Nanobody mutations at the surface of a Bradyrhizobium polyketide cyclase

The target was a polyketide cyclase from Bradyrhizobium, or possibly one domain of it, and the binder was a nanobody (VHH) of 116 residues. All complexes were computer models, so structures and binding outcomes alike were predicted rather than measured.

Target sequence: MERGKVTLEEKPLGATIQRWFPAPPELVYRNWIEAEQIRHWFATDGYEVTGCEIDARPGGKWRVDFRSSTGHVYFERGEFREMVPGKLLALTLTQVDGAHSGPETLITVTFKASRGGTDMTFHQVGYDSSLRRDGNAEGWQECFDKLAARLTSSNVTT

Starting nanobody: EVQLVESGGGLVQAGGSLRLSCAASGSISNIFAMGWYRQAPGKQRVVVASIYSDGSTYYSNSVKGRFTISRDNAKNTVYLQMNSLKPEDTAVYYCWLVNYKRLEYWGQGTQVTVSS

Co-folded model of the target and the binder:
């Protein structure tokens, strides 16, 4: 499965990732909002999801907790904004490591049927440094590799 | 890659002080946080203190008010000043670093022993 195309943006700091998935838009969308799906793909390599609470509605809050094999923990949290099933998802994301809170960023995801699957466009903006943006963009690519592998496996099982 | 070199451990009487240091080298342009974990005999490794890229700090409740973490950005070196040491502080202390890609690196550990 090929990694998505990444575009790094300045002023404001942001990143866009365009990636195709072998699943209908509705299924790709549900993987973003269902806790049982998020648990399997939302962590970068070296981390596991250890908690996942999703109130999947506009204004609903979400939180995902992560732990590395050596015991380092952090979590991400946010609020759902616009939600159009199978088409558009907007949500905020803040990374929290102990006493340190990163910036509140805005994620916008679009899903378009294409080639028997979905062209997903991911955009995240509001980073406080290019180092955070670049690291986060690489982390998202790892997560999307896991999502792609899941959706490929789902195509061969009911 | 990243290397972490620790120093400053040893044996000290209860109530005494030690200062640990840890120098980071290698691929260090993207450090998000550095800090210290400790592992007492038969126990899990646990966080002691962390310092983040913006200078903010975290301390576990067991050391708050007694330990101070600091960083020399020019040297990529983190320090742990440990005051009012107790026998319960006896552990191997590990330097820890995480970068913005969430890759972690660990030092070899330095023994701190606090005698009563």
């Amino acid at each position: 499965m090929e990694r998505g195309k990444v575009t790094l943006e300045e002023k404001p700091l942001g990143a866009t990732i365009q990636r195709w998935f072998p699943a209908p838009p509705e299924l790709v969308y549900r993987n973003w909002i269902e806790a049982e799906q998020i648990r399997h793909w939302f962590a970068t390599d070296g981390y596991e999801v250890t908690g996942c609470e999703i109130d999947a509605r506009p204004g609903g809050k979400w939180r995902v907790d992560f732990r590395s094999s050596t015991g380092h923990v952090y979590f991400e949290r946010g609020e759902f904004r616009e939600m159009v099933p199978g088409k558009l998802l907007a949500l905020t994301l803040t990374q929290v490591d102990g006493a340190h809170s990163g910036p509140e960023t805005l994620i916008t995801v679009t899903f378009k049927a294409s080639r028997g699957g979905t062209d997903m466009t991911f955009h995240q903006v509001g980073y406080d440094s290019s180092l955070r943006r670049d690291g986060n963009a690489e982390g998202w690519q790892e997560c999307f590799d896991k999502l792609a592998a899941r959706l490929t496996s789902s195509n061969v099982t009911t | 890659e990243v290397q972490l070199v620790e120093s400053g451990g040893g044996l000290v009487q209860a109530g005494g002080s030690l200062r640990l240091s840890c120098a980071a080298s290698g691929s260090i342009s993207n450090i998000f946080a550095m800090g210290w974990y400790r592992q007492a005999p038969g126990k899990q490794r646990v966080v002691v203190a962390s310092i983040y890229s913006d200078g903010s700090t975290y301390y576990s409740n067991s050391v708050k008010g007694r330990f101070t973490i600091s960083r020399d950005n020019a040297k990529n070196t983190v320090y742990l000043q440990m005051n009012s040491l107790k026998p319960e502080d006896t552990a191997v202390y590990y330097c820890w670093l995480v970068n913005y890609k969430r890759l972690e690196y660990w030092g070899q550990g330095t023994q701190v022993t606090v005698s009563s």

The target site spanned strands (Tyr47, Ser68, His72, Tyr74, Gln95), loops (Thr44, Asp45, Thr70, Asp97 to His100) and a helical stretch (Leu131 to Glu142). The nanobody met it with all three CDR loops and one framework residue. Numbering runs sequentially along each chain and follows no antibody scheme. Mutations were always in the nanobody, and each mutant was built on and compared with the baseline, the best design up to that point.

1. The first mutant combined S53D and Y58K in CDR2. Ser53 had no steady contact with the target, and Tyr58 only grazed target Ala99. The pair scored far below the baseline, and the model could not place the mutant with confidence. Little direct contact had been given up, so the new charges or an altered loop shape may have been responsible, but the two mutations could not be judged separately.

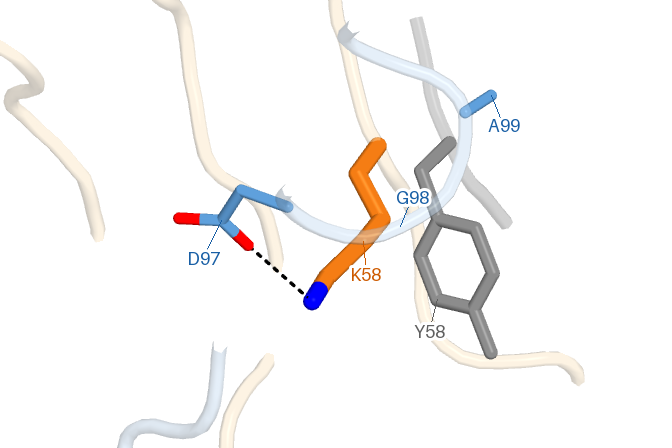
The Y58K mutation beside target Asp97, Gly98 and Ala99, with the old side chain in gray, the new one in orange and target residues in blue. Here and below, any dashes link polar atoms that lie close in one sampled model; the text counts only contacts that most of the models share.

2. R102S shortened a CDR3 arginine that lay against target Tyr47 and Tyr74 and formed a salt bridge with target Asp97. The predicted loss was large, and no reliable pose emerged. Serine has neither the reach to cover those rings nor a charge to pair with the aspartate, and this mutant left open which mattered more.

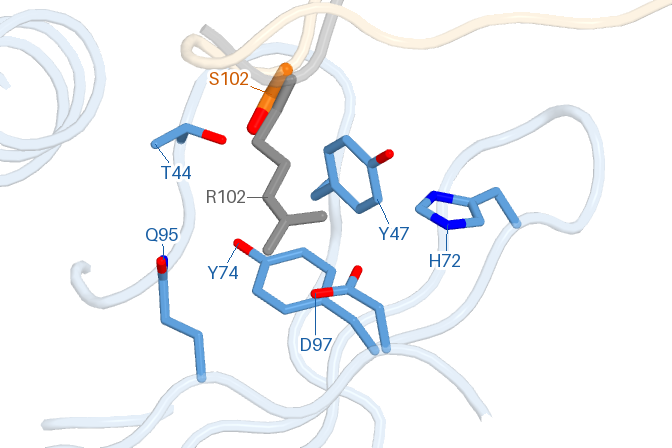
R102S laid onto the earlier design's pose, with target Tyr47, Tyr74 and Asp97 among the residues drawn.

3. Y100S removed the ring of CDR3 Tyr100, which rested on Leu131 and Arg132 in the target's helix. The modelled interface deteriorated sharply, leaving the nanobody's placement uncertain. An aromatic ring can cover both a leucine and the hydrocarbon stem of an arginine, a patch that serine was probably too small and polar to bury.

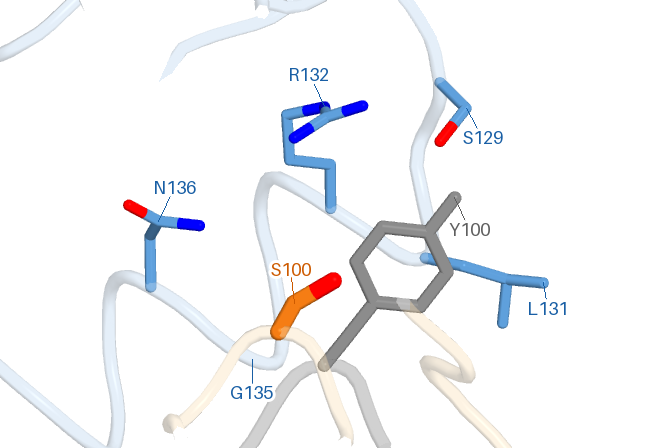
The Y100S mutation near target Leu131, Arg132 and Gly135.

4. F32Y was paired with R102N. Phe32, in CDR1, lay against target Asp97 and His100, while Arg102 linked the same aspartate to the target's tyrosines. This mutant ranked far worse. Tyr32 kept the old contacts, and Asn102 touched target Tyr47 and hydrogen-bonded to Thr44 and Tyr74, but the salt bridge was gone. Nanobody Asp54 also lost its hydrogen bond and packing with target His100. New contacts from nanobody Tyr37, Tyr52 and Tyr58, to target His72, Asp97 and Gly98 respectively, evidently did not compensate.

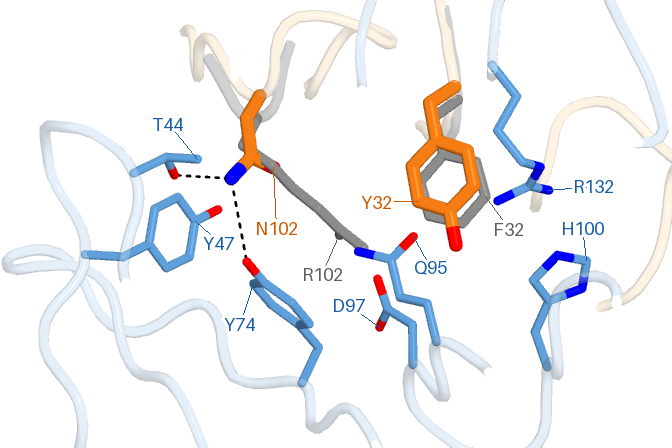
R102N and F32Y with target residues including Thr44, Tyr47, Tyr74, Asp97 and His100.

5. F32Y next appeared with Y52H. Like Phe32, CDR2 Tyr52 leaned on target Asp97 and His100, and it also hydrogen-bonded to the Asp97 backbone. The result was a large predicted loss, with no dependable model of the complex. Histidine may have been too short to make that bond, although the blame could not be divided between the mutations.

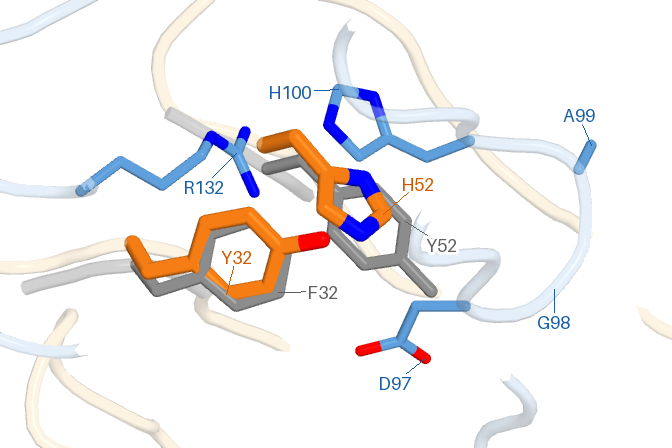
F32Y and Y52H beside the target loop from Asp97 to His100.

6. K101S and R102F removed adjacent positive charges from CDR3. Lys101 had packed against target Glu138 and formed a salt bridge with it, and Arg102 had contacted target Tyr47, Tyr74 and Asp97. The mutant scored about level with the baseline, which was retained. Ser101 merely brushed target Gly135 and Glu138, but Phe102 settled against Tyr47, His72, Tyr74 and Gln95. Nanobody Tyr52 added a hydrogen bond to target Asp97, and Glu104 gained contact with target Tyr47. Neither salt bridge was therefore indispensable in the model. Set beside R102S, this suggested that position 102 needed enough bulk to cover the target's rings.

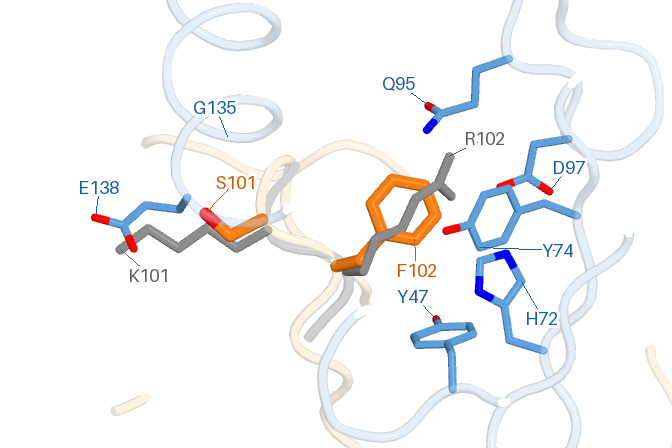
R102F and K101S with target Tyr47, His72, Tyr74, Gln95 and Glu138 among the residues shown.

7. Y100R put a long, positively charged side chain in place of the ring on target Leu131 and Arg132. It fell far below the baseline in score and yielded no trustworthy pose. Length alone was apparently insufficient: a flexible arginine offers less nonpolar surface than tyrosine, and it may also have been repelled by target Arg132.

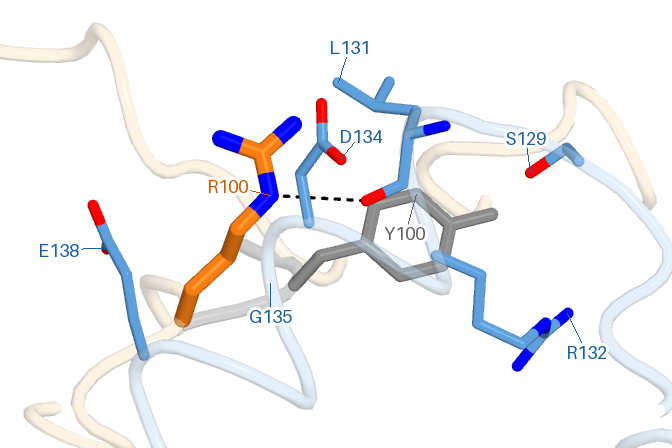
The Y100R mutation near target Leu131, Arg132, Asp134 and Glu138.

8. F32Y was then made alone, adding only a hydroxyl to the ring that lay against target Asp97 and His100. The mutant ranked much worse. Tyr32 touched the same residues, so the contacts did not explain the result, though the hydroxyl may have been crowded or buried without a partner. This mutation by itself could have accounted for the predicted losses in mutants 4 and 5, which therefore said little about R102N or Y52H.

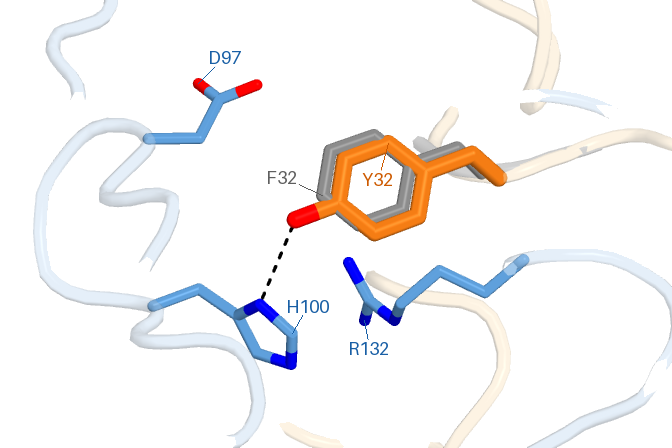
The F32Y mutation beside target Asp97, His100 and Arg132.

9. K101S and L103K together moved a lysine two places along CDR3. Lys101 had been paired with target Glu138, whereas Leu103 had no persistent target contact. The modelled interface improved, and this mutant became the baseline. Ser101 still touched target Glu138, and Lys103 formed a salt bridge with target Glu142, about one helical turn away. The new charge pair may have had better geometry than the old one, but neither mutation was tested alone.

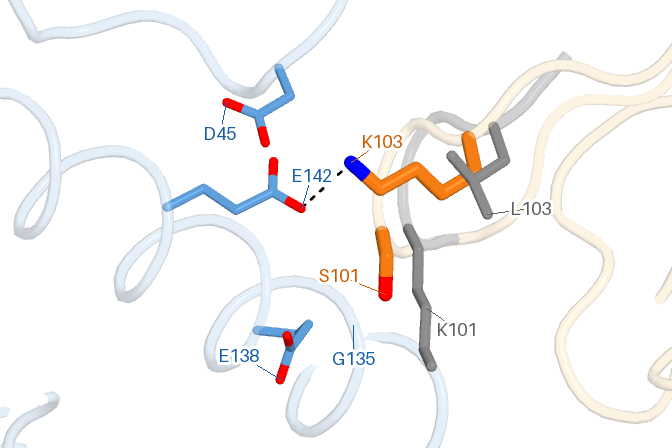
K101S and L103K with target Asp45, Gly135, Glu138 and Glu142.

10. Y100M and S101I replaced the tyrosine on target Leu131 and Arg132 and the serine against target Glu138. Relative to the new baseline, the predicted loss was severe, and the binding pose was unresolved. Methionine lacks a flat ring, and isoleucine would put a branched, nonpolar group beside a carboxylate. Either could have been the cause.

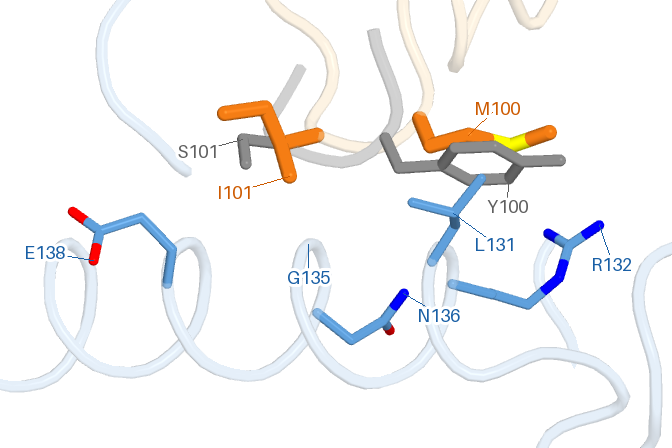
S101I and Y100M near target Leu131, Arg132, Gly135, Asn136 and Glu138.

11. Y58D exchanged a CDR2 tyrosine, which had no steady target contact in this baseline, for a short acidic residue. The mutant scored above the baseline and replaced it, carrying K101S and L103K forward as well. Asp58 fitted against target Gly98 and Ala99 and hydrogen-bonded to the Ala99 backbone. Glycine and alanine leave a loop's main chain accessible, and a compact carboxylate is well suited to accepting a bond from a backbone NH. That probably explained the predicted gain.

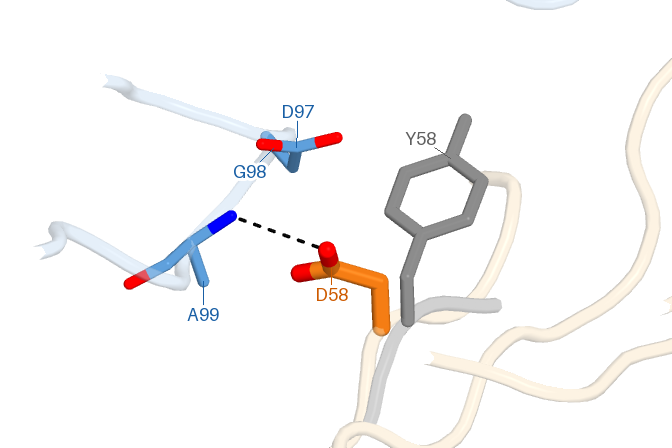
The Y58D mutation beside target Asp97, Gly98 and Ala99.

12. S56I and D58P altered a CDR2 serine that skimmed target His100 and the aspartate bonded to target Ala99. The mutant ranked worse. Ile56 made no more contact than serine had, and Pro58 only brushed target Ala99, without the hydrogen bond. Nanobody Asp54 stopped packing against target His100, while Glu104 gained contact with target His72. The decline was consistent with a useful bond at position 58, although S56I or proline's constraint on the backbone may have contributed.

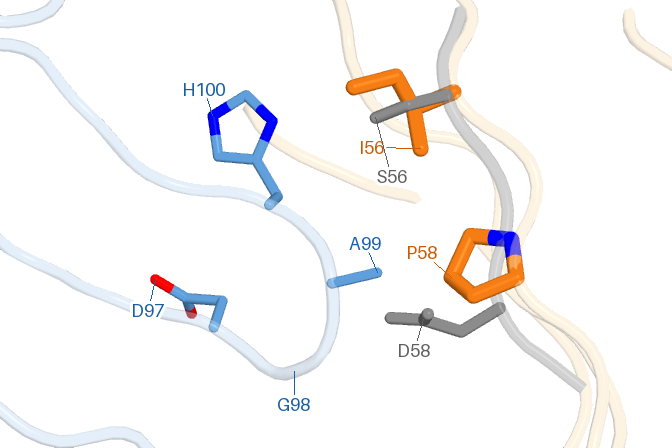
D58P and S56I alongside target Asp97, Gly98, Ala99 and His100.

13. Y52K and D58W changed the CDR2 residues that hydrogen-bonded to the target backbone at Asp97 and Ala99, respectively. The modelled interface deteriorated badly, and no convincing pose was found. Lysine could not reproduce the tyrosine's ring packing, and tryptophan was a bulky substitute for a small hydrogen-bond acceptor. The hold on the target loop was probably weakened, by one mutation or both.

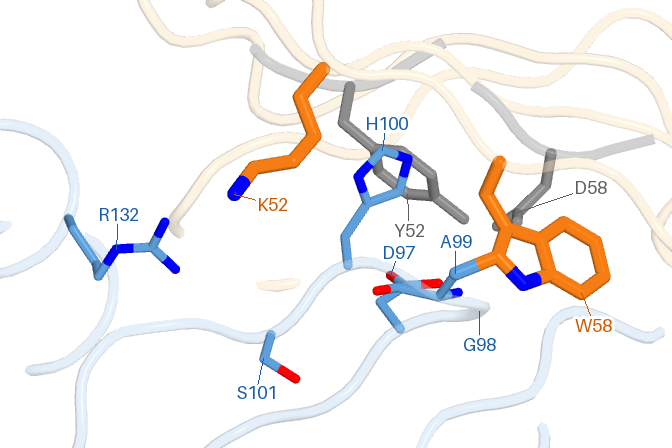
Y52K and D58W with the target loop from Asp97 to Ser101 and target Arg132.

14. Y100L offered target Leu131 and Arg132 an aliphatic side chain in place of the tyrosine ring. It scored below the baseline, though the drop was smaller than those seen with serine or arginine in the starting design. Leu100 still lay against both residues. Nonpolar bulk thus seemed to preserve the contact, with the broader aromatic ring probably covering the patch better.

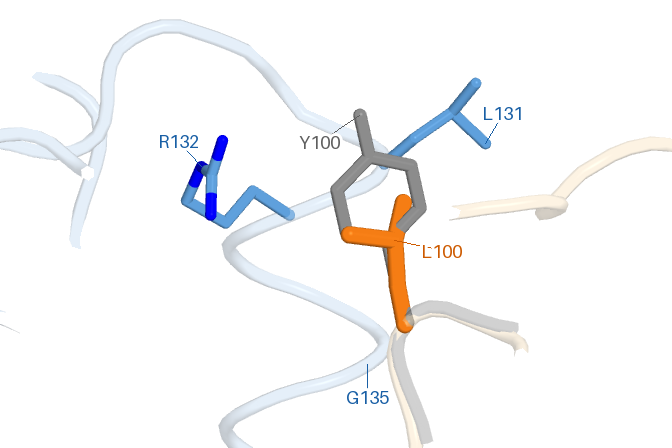
The Y100L mutation near target Leu131, Arg132 and Gly135.

15. F32G removed the CDR1 side chain that rested on target Asp97 and His100. A large predicted loss followed. Gly32 made no lasting target contact. Nanobody Tyr100 and Ser101 gained contacts, including hydrogen bonds, around target Gly135 and Asn136, but these did not make up the difference. Glycine may have left a gap and loosened CDR1. Together with F32Y, the result pointed to a close fit for phenylalanine.

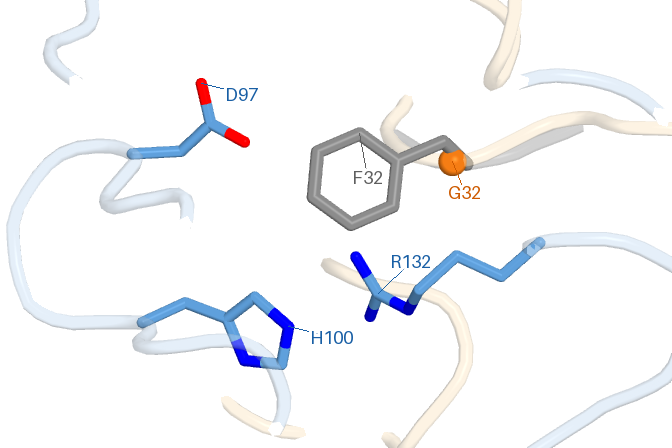
The F32G mutation beside target Asp97, His100 and Arg132.

16. D54R was combined with S101D. Asp54, in CDR2, packed against target His100 and hydrogen-bonded to it, while Ser101 only lightly touched target Gly135 and Glu138 in this baseline. The mutant ranked far worse and could not be positioned reliably. Arg54 would bring positive charge toward target Arg132, and Asp101 negative charge toward target Glu138. Either repulsion, or loss of the bond to the histidine, was a plausible cause.

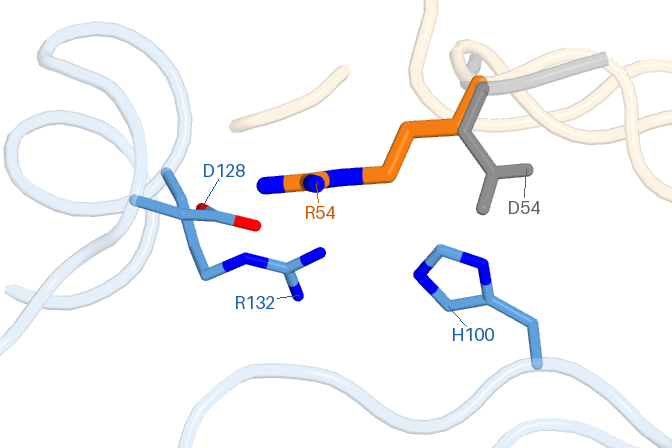
D54R laid onto the earlier design's pose, with target His100, Asp128 and Arg132.

The best design overall was mutant 11, carrying Y58D, K101S and L103K. It ranked far better than the starting nanobody, and its interface was predicted with confidence.

Final nanobody: EVQLVESGGGLVQAGGSLRLSCAASGSISNIFAMGWYRQAPGKQRVVVASIYSDGSTDYSNSVKGRFTISRDNAKNTVYLQMNSLKPEDTAVYYCWLVNYSRKEYWGQGTQVTVSS

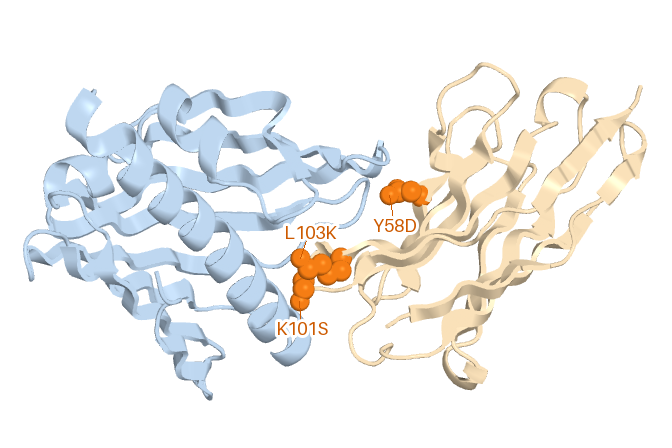
The whole final complex, with the target in pale blue, the nanobody in pale orange and side chains that differ from the start as orange spheres.

Along the target loop from Asp97 to His100, the predictions favored aromatic packing combined with short hydrogen-bond acceptors. Phenylalanine at nanobody position 32 and aspartate at 58 had direct support from single mutations. Tyr52 and Asp54 also held this loop, but were changed only alongside other residues.

In CDR3, the predictions favored tyrosine at 100 to cover target Leu131 and Arg132, and a large residue at 102 against target Tyr47 and Tyr74. Arginine served there, and phenylalanine did about as well when paired with K101S. Serine at 101 with lysine at 103 was the preferred arrangement opposite target Glu138 and Glu142. Nanobody Trp96 on target His72, Glu104 bonded to target Ser68 and Thr70, and framework Trp106 on Thr70 completed the interface and were never varied.

The changes to avoid, on these predictions, were enlarging or removing the ring at 32, replacing the ring at 100, especially with a small or charged residue, and shortening 102 to serine. Less certainly, the models also disfavored giving up the CDR2 hydrogen bonds to the target loop or placing like charges across the interface.